The surface that this binder covered was part helix and part sheet. On one side a helix offered small nonpolar side chains and a leucine among charged neighbours, and on the other a strand and the loop beyond it displayed a tyrosine, a leucine and a phenylalanine. The target was a bacterial STAS domain-containing protein, and the design was a helical minibinder of 90 residues. All the structures and outcomes here were computed rather than measured, so they are plausible but unverified predictions.

The target sequence: MFEVEALVAKNRLVVRLWGDLTADEARRVGDAAVAAIDRLRPRFDLLSDLKGVTSLCSESTVQMRRIMEAAKARGFRRVVRVVGRSAEAALVFERTSREMGYDAYLAFSLEEAERLLDVGAP

The starting binder: MSIYDELAERLFDAAEEIKEEHGGEVDENFDDVVHILVNALRAGVTSSEPLIEMAEALASFGDEPDAEAYARVIEILKEILEELEAEEAQ

The predicted pose of the binder on its target:
């Protein structure tokens, strides 16, 4: 399951994933996130709330790369990833971001992530 | 540079020294593990328990010879988190 939102006032893309993410859902996340990026200004923030994810498929990685290519083209400021207690999930996401050549901040709650993005916001 | 950036850099530098003492390479996950912890510190994570638990779980993927390198990184992380907590309590 997923939710994608462009917070235009905050210049922030919010992506939330939870449960088992199917390949069809992953493609819809990609479509929605890329469209949301077009509604945001350069130097937007990306908040990825992945705390509730129980499983991912290979299409999730494909779509993550697609979203981040669009984000790089638009110009992003910060990426914050909210993770649960799963070490495996954290490792998979970190490896992907390193392969793509960007850093993502790590948080354990939405509140921590929003605090980071709010404090540093222009 | 923020206090969080300074503490994150301290962990990174210490981990690089540990890696060199271990022959320049620990295992395939070591750099990724260090980066996860560094990026959490940069975010200003104030909940030390979840971060320490994650670090210990990440270390468990290593074989026994690599366990010493991970244990040293975790020990430094704990020192950093204690310093951060003491400073925030002022």
């Amino acid at each position: 399951m997923f939710e994608v939102e462009a917070l235009v006032a905050k210049n922030r893309l919010v992506v939330r994933l939870w449960g088992d993410l199917t390949a069809d859902e992953a493609r819809r996340v990609g479509d929605a996130a890329v469209a949301a990026i077009d509604r945001l200004r350069p130097r937007f923030d990306l908040l990825s709330d992945l705390k509730g994810v129980t499983s991912l498929c290979s299409e999730s990685t494909v779509q993550m790369r697609r979203i981040m290519e669009a984000a790089k083209a638009r110009g992003f400021r910060r990426v914050v990833r909210v993770v649960g207690r799963s070490a495996e999930a954290a490792l998979v996401f970190e490896r992907t971001s390193r392969e793509m050549g960007y850093d993502a901040y790590l948080a354990f709650s939405l509140e921590e992530a929003e605090r980071l993005l709010d404090v540093g916001a222009p | 540079m923020s206090i969080y950036d300074e503490l994150a850099e301290r962990l990174f530098d210490a981990a690089e020294e540990i890696k060199e003492e271990h022959g320049g390479e620990v295992d395939e996950n070591f750099d990724d593990v260090v980066h996860i912890l560094v990026n959490a510190l940069r975010a200003g994570v104030t909940s030390s328990e979840p971060l320490i638990e994650m670090a210990e779980a990440l270390a468990s993927f290593g074989d026994e010879p690599d366990a010493e390198a991970y244990a040293r990184v975790i020990e430094i992380l704990k020192e950093i988190l204690e310093e951060l907590e003491a400073e925030e309590a002022q």

Along the binder's second helix, Asn29 and Asp32 engaged the target's Arg95, while Asp32 and His35 engaged its Arg98. Ile36 lay against the target helix, Asn39 hydrogen-bonded to the target backbone, and Arg42 and Ala43 covered target Tyr105. The third helix and its flanking loops reached from target Phe108 to Ala87. Each variant was built on the best design up to that point, which we will call the reference.

Against the reference, A57P was predicted to leave a poorer binder. Ala57, in the binder's third helix, had only grazed target Ala87, yet with proline there the binder could not be placed reliably. Proline lacks the amide hydrogen that a helix uses, so the cost probably came from disturbing the helix.

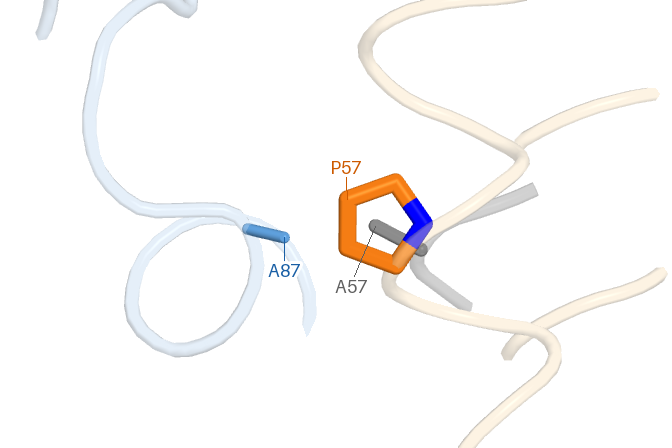
A57P beside target Ala87, with the old side chain in gray, the new one in orange and the target in blue. Only one of the repeated predictions is pictured each time, with dashes for its possible hydrogen bonds; some don't hold up in repeat predictions, and the text doesn't count them.

F61R was predicted to be a roughly neutral change. The binder's Phe61 had rested on target Ala87 and Glu88 from a loop, and arginine kept only the contact with Glu88. A positive charge near that glutamate may have offset the lost packing, though no salt bridge appeared.

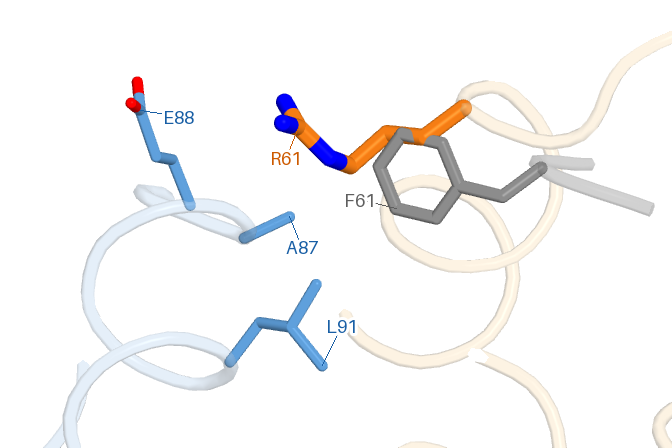
F61R with target Ala87, Glu88 and Leu91.

Against the target, N39M+R42F+A57Y made for about the same predicted binding. Met39 gave up the hydrogen bond to the backbone of target Ala104 and lay along Asp103, Ala104 and Tyr105. Phe42 stayed on target Tyr105, and Tyr57 hydrogen-bonded to target Ser86 and Glu88. The binder's His35 and Ile36 added contacts too, but the additions brought no net gain, perhaps because they only repaid the lost bond.

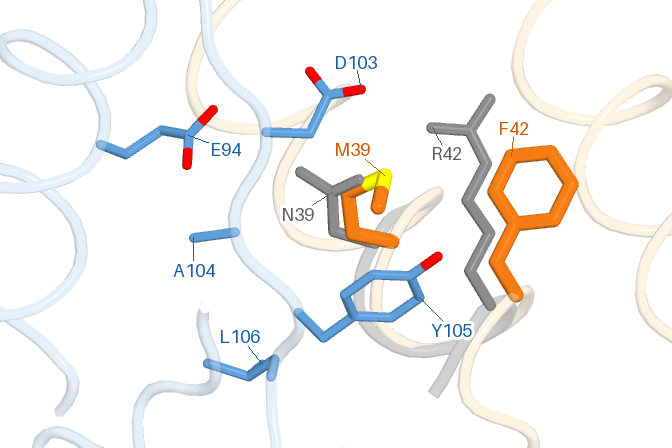
N39M and R42F with target Glu94 and Asp103 through Leu106.

With A43L+E53Q+L58V in place, the reference was expected to remain the better binder. The mutations enlarged the side chain on target Tyr105, removed the charge that had paired with target Arg85, and shortened the leucine on target Ala87. No dependable complex emerged, and any of the three could have been responsible.

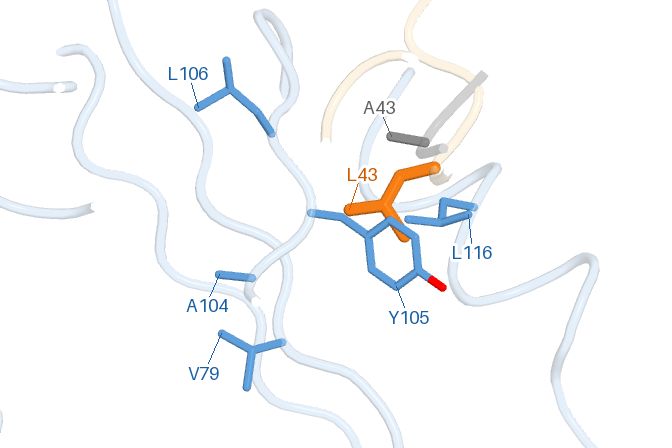
A43L laid onto the reference pose, with target Val79, Ala104, Tyr105, Leu106 and Leu116.

Carrying D32Q+N39Y+A57L, the binder formed a weaker modelled interaction than the reference. Asp32 had made salt bridges to target Arg95 and Arg98, which neutral glutamine cannot do. Tyrosine put a large ring where Asn39 had met the target backbone, and leucine added bulk near target Ala87. The binder's position became uncertain, so these remained only possible causes.

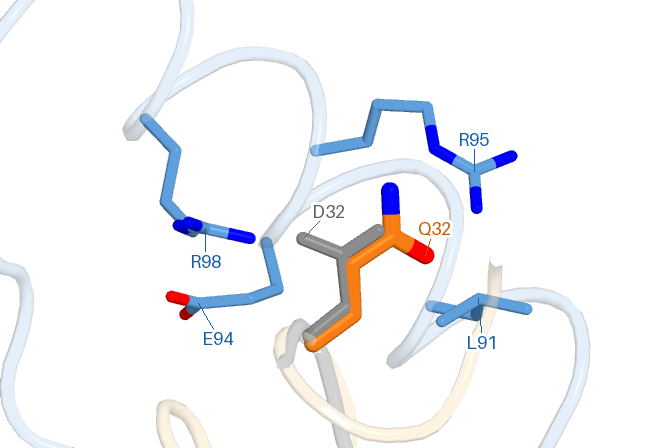
D32Q laid onto the reference pose, with target Leu91, Glu94, Arg95 and Arg98.

Predicted binding after I36S was reduced. Ile36 had nestled against target Ala90, Leu91 and Glu94, and the serine variant found no settled placement. This single mutation suggested that the middle of the second helix needed nonpolar surface, which a small hydroxyl side chain supplies poorly.

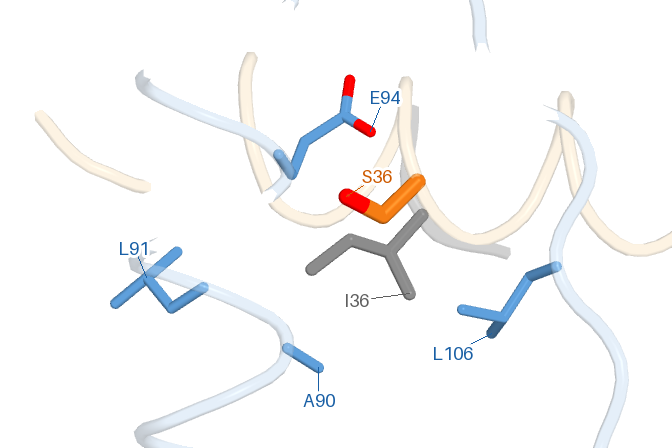
I36S laid onto the reference pose, with target Ala90, Leu91, Glu94 and Leu106.

Compared with the reference, I36V+P50L was predicted to give a better binder. Val36 was smaller but still nonpolar and kept its contact with target Glu94, while Leu50 took over from proline on target Phe108. The binder's Asn39 gained a hydrogen bond to target Glu94, and its Thr46 gained one to target Glu112. Valine may have let the helix settle, or leucine may have suited the aromatic ring better. Both went forward in the new reference.

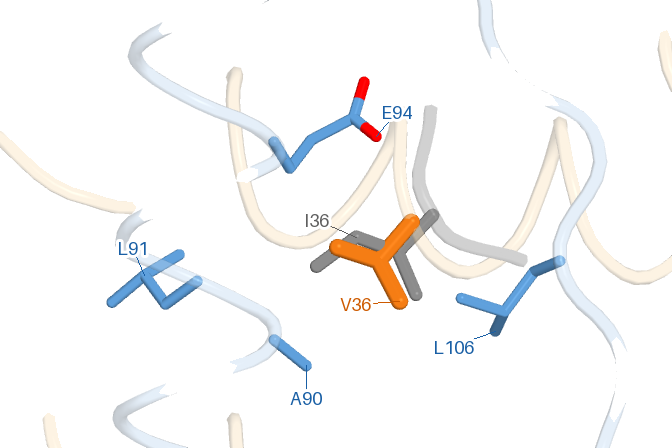
I36V with target Ala90, Leu91, Glu94 and Leu106.

The prediction for R42T+A43E+L50H was a far worse binder. Arg42 and Ala43 had covered target Tyr105, and Leu50 had covered target Phe108. The variant had no trustworthy bound arrangement, plausibly because packing at both aromatic rings was altered at once, with polar groups replacing two nonpolar ones.

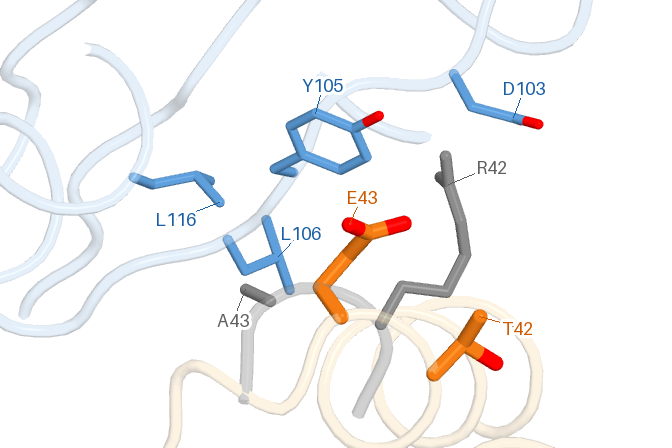
A43E and R42T with target Asp103, Tyr105, Leu106 and Leu116.

V33I+R42H+A43M made for much poorer computed binding. The binder's Val33 had scarcely reached target Leu91, while the other two mutations changed the cover over target Tyr105. Methionine may have been too large for the alanine's place, but there was no reliable complex in which to check.

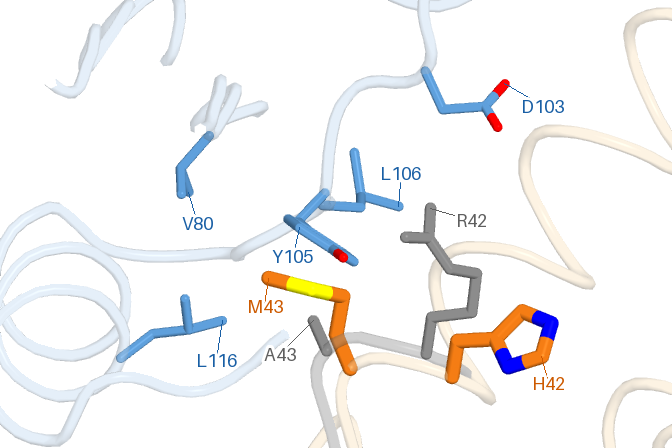
A43M and R42H with target Val80, Asp103, Tyr105, Leu106 and Leu116.

With A40G, the reference was predicted to be outperformed. Ala40 had pressed on target Leu106, whereas glycine only brushed it. Nearby, the binder's Asn39 now lay against target Tyr105 and its Arg42 hydrogen-bonded to that tyrosine, while its Val45 replaced Thr46 in contact with target Glu112. Glycine usually costs a helix some stability, but losing the methyl group may have let this one fit more closely to the strand. The variant became the reference.

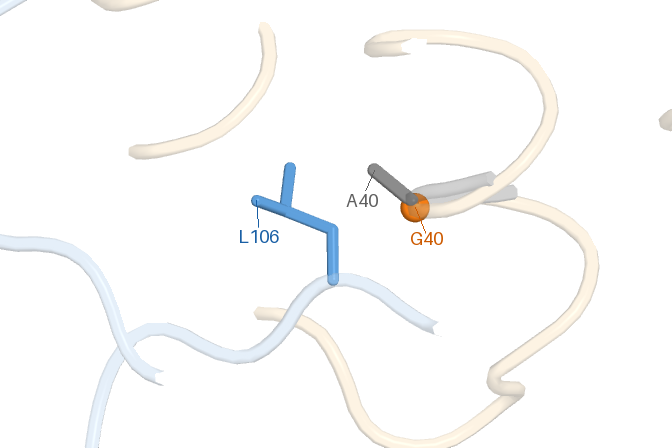
A40G with target Leu106.

Carrying A43E+A57G, the binder was expected to hold the target far more weakly than the reference did. Glu43 touched target Tyr105, Leu106 and Leu116 and hydrogen-bonded to the backbone of Leu106 and Ala107. Gly57 remained at the fringe of target Ala87. Other polar contacts appeared, although the new links from binder Asn39 and Arg42 to the tyrosine vanished, as did a bond from binder Ser47 to target Glu112. The contacts alone did not explain so large a loss; burying a charge or loosening the third helix might.

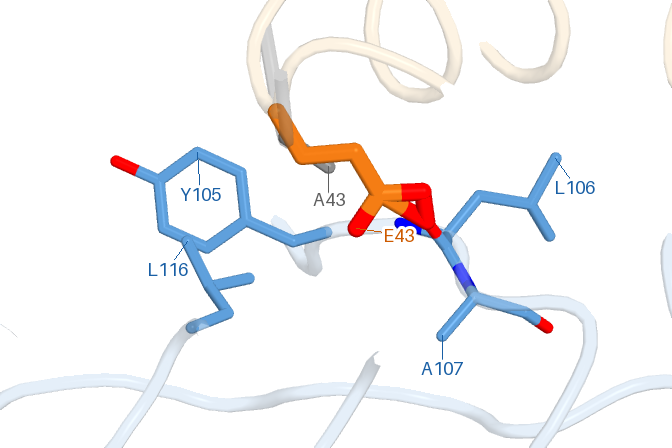
A43E with target Tyr105, Leu106, Ala107 and Leu116.

Modelled binding after H35T+V36H fell sharply. His35 had leaned on target Glu94 and Arg98, and Val36 on target Glu94 and Leu106. The variant could not be positioned with confidence. Threonine may have been too short for the first job, and histidine too bulky and polar for the second.

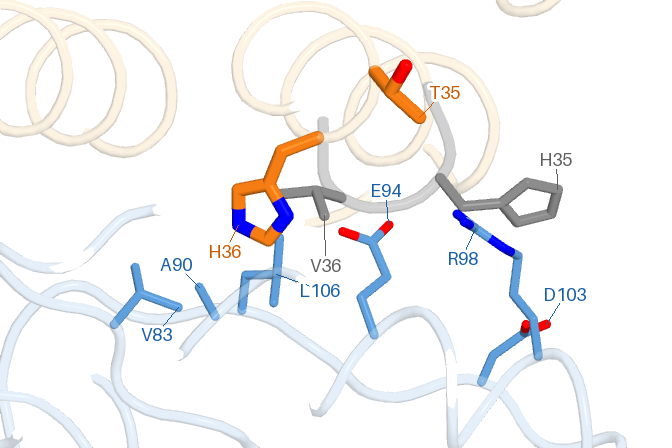
V36H and H35T with target Val83, Ala90, Glu94, Arg98, Asp103 and Leu106.

Against the reference, N39L+S47N+M54I was predicted to leave a far poorer binder. Asn39 had been hydrogen-bonding to target Glu94 and the strand backbone, and a leucine side chain can make no such bonds. Ser47 had bonded through its backbone to target Glu112, and flexible Met54 had spanned target Ala87, Ala90 and Phe108, a harder reach for branched isoleucine. No clear binding mode remained, and the three effects could not be separated.

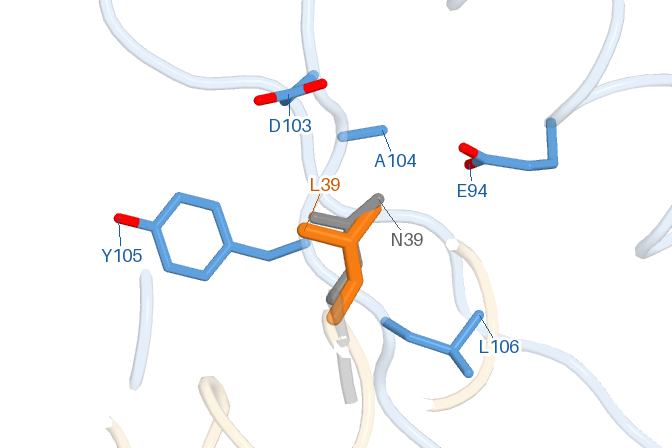
N39L with target Glu94 and Asp103 through Leu106.

G40K+S47Y came out as a much worse binder in the prediction. Lysine put a long, charged chain next to target Leu106, where even alanine had done less well than glycine. Crowding was a reasonable inference, though the placement was unresolved and the tyrosine in the loop near target Glu112 could also have contributed.

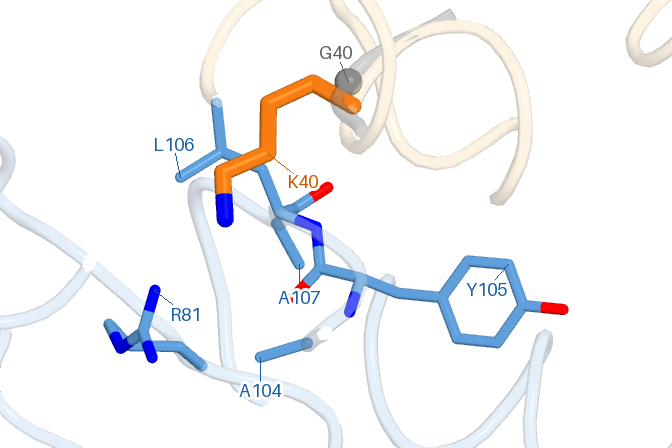
G40K laid onto the reference pose, with target Arg81 and Ala104 through Ala107.

Against the target, T46S+F61L+E88L made for a better predicted binder. Thr46 had touched target Phe108; Ser46 instead bonded through its backbone to target Glu112, a role that Ser47 gave up, and the binder's Val45 moved onto the phenylalanine. Leu61 kept target Ala87 and Leu91 but left target Glu88. The binder's own residue 88, in its fourth helix, made no lasting contact before or after. Binder Arg42 also gained a salt bridge to target Asp103, and Met54 reached target Val83. No one mutation could be credited, and all three entered the reference.

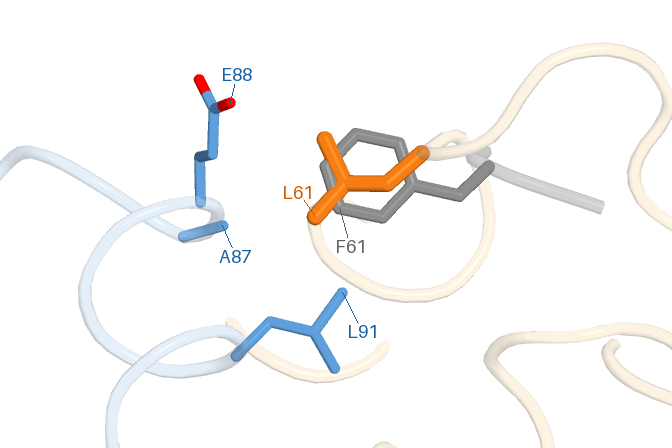
F61L with target Ala87, Glu88 and Leu91.

With V36I+R42G, the reference was expected to stay the better binder. Isoleucine regained contact with target Ala90 and Leu91, but the binder's Asn39 lost its hydrogen bond to target Glu94. Glycine gave up the salt bridge to target Asp103, along with the hydrogen bond and most of the packing on Tyr105. Those losses probably outweighed the extra nonpolar contact.

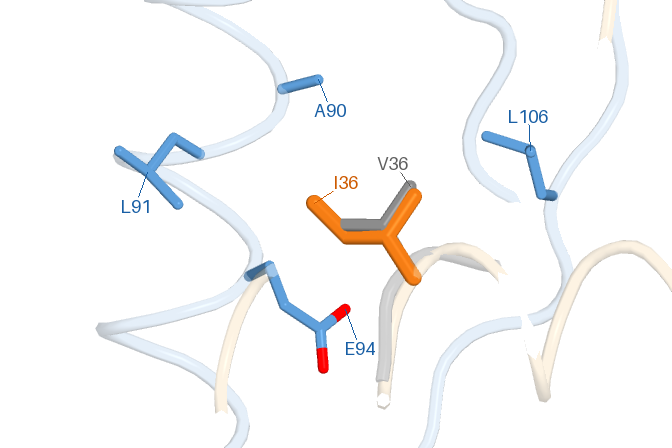
V36I with target Ala90, Leu91, Glu94 and Leu106.

Carrying V36A+L50V+L51Y, the binder formed a far weaker computed interaction. Alanine trimmed the side chain lying on target Glu94 and Leu106, and both leucines on target Phe108 were replaced, one by something smaller and one by something larger. No convincing complex formed, perhaps because two nonpolar patches lost their fit together.

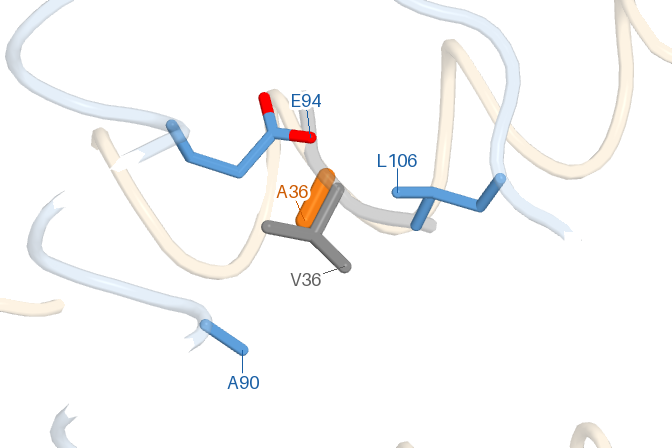
V36A with target Ala90, Glu94 and Leu106.

After D31V, predicted binding was reduced. Asp31, in the second helix, had hardly touched target Arg98. Valine made fuller contact with it, while the binder's Leu61 slipped off target Leu91. Removing a negative charge near the target's arginines may have cost more than the packing returned.

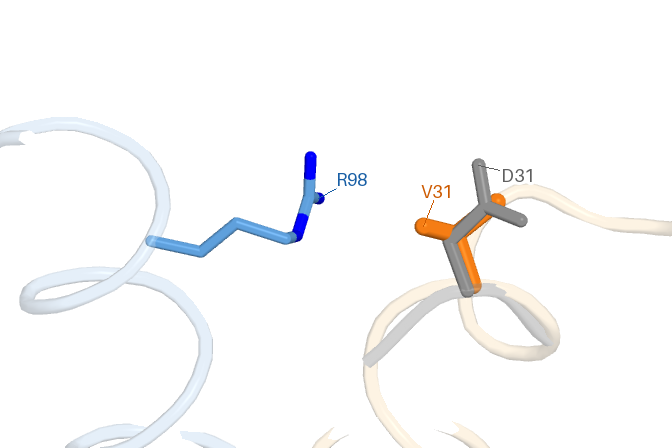
D31V with target Arg98.

Relative to the reference, A43G+L50A was predicted to yield a poorer binder. Gly43 only skimmed target Tyr105 and Leu116, Ala50 still met target Phe108 but with a much smaller side chain, and Leu61 again lost target Leu91. Thinner cover over the two aromatic rings was a likely explanation.

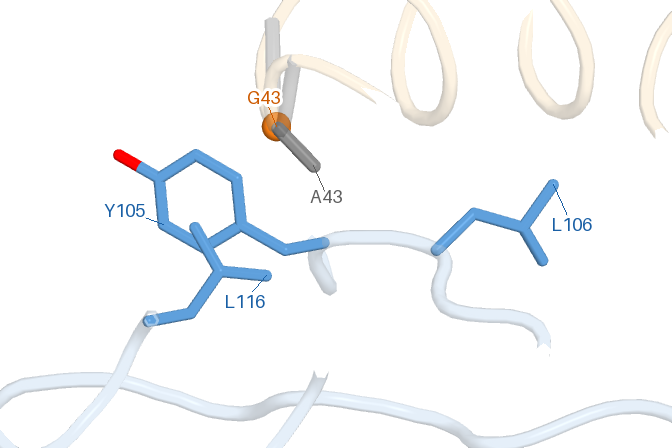
A43G with target Tyr105, Leu106 and Leu116.

The best design overall therefore carried I36V+A40G+T46S+P50L+F61L+E88L. It was predicted to bind far better than the starting design, and its interface was modelled with confidence.

Its sequence: MSIYDELAERLFDAAEEIKEEHGGEVDENFDDVVHVLVNGLRAGVSSSELLIEMAEALASLGDEPDAEAYARVIEILKEILEELEAELAQ

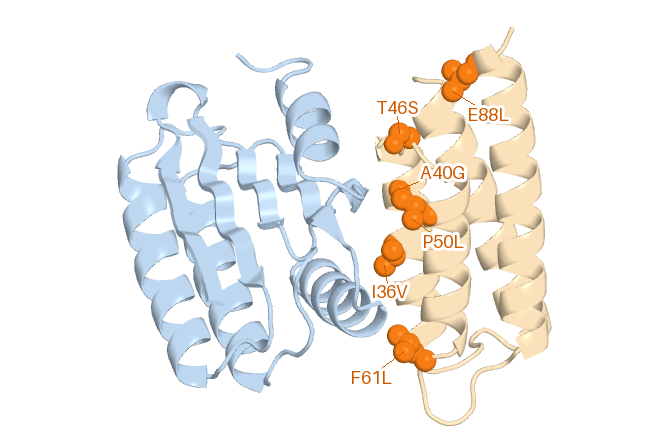
The final complex, with the target in pale blue, the binder in pale orange and the side chains that differ from the start as orange spheres.

So what did this target want from a binder? Along the second helix, the predictions favored acidic residues at 31 and 32 near the target's arginines, His35 against target Glu94 and Arg98, and a medium nonpolar side chain such as valine at 36. Facing the strand, they favored glycine at 40, the one gain traced to a single mutation, and alanine at 43. Binder Asn39 and Arg42 supplied polar links to target Glu94, Asp103 and the strand, although a variant with methionine and phenylalanine there, plus Tyr57, had held level. Further along, they favored nonpolar binder residues: Val45, Leu50, Leu51 and Met54 around target Phe108, and Leu58 and Leu61 over target Ala87 and Leu91.

The predictions argued against proline at binder position 57, serine at 36 and valine at 31. Less directly, since those mutations came in groups, they argued against bulk or charge at 40 and 43 and against smaller or polar replacements for the leucines on target Phe108. Added contacts did not by themselves improve predicted binding; what seemed to matter was a side chain of the size and polarity that each spot could accommodate.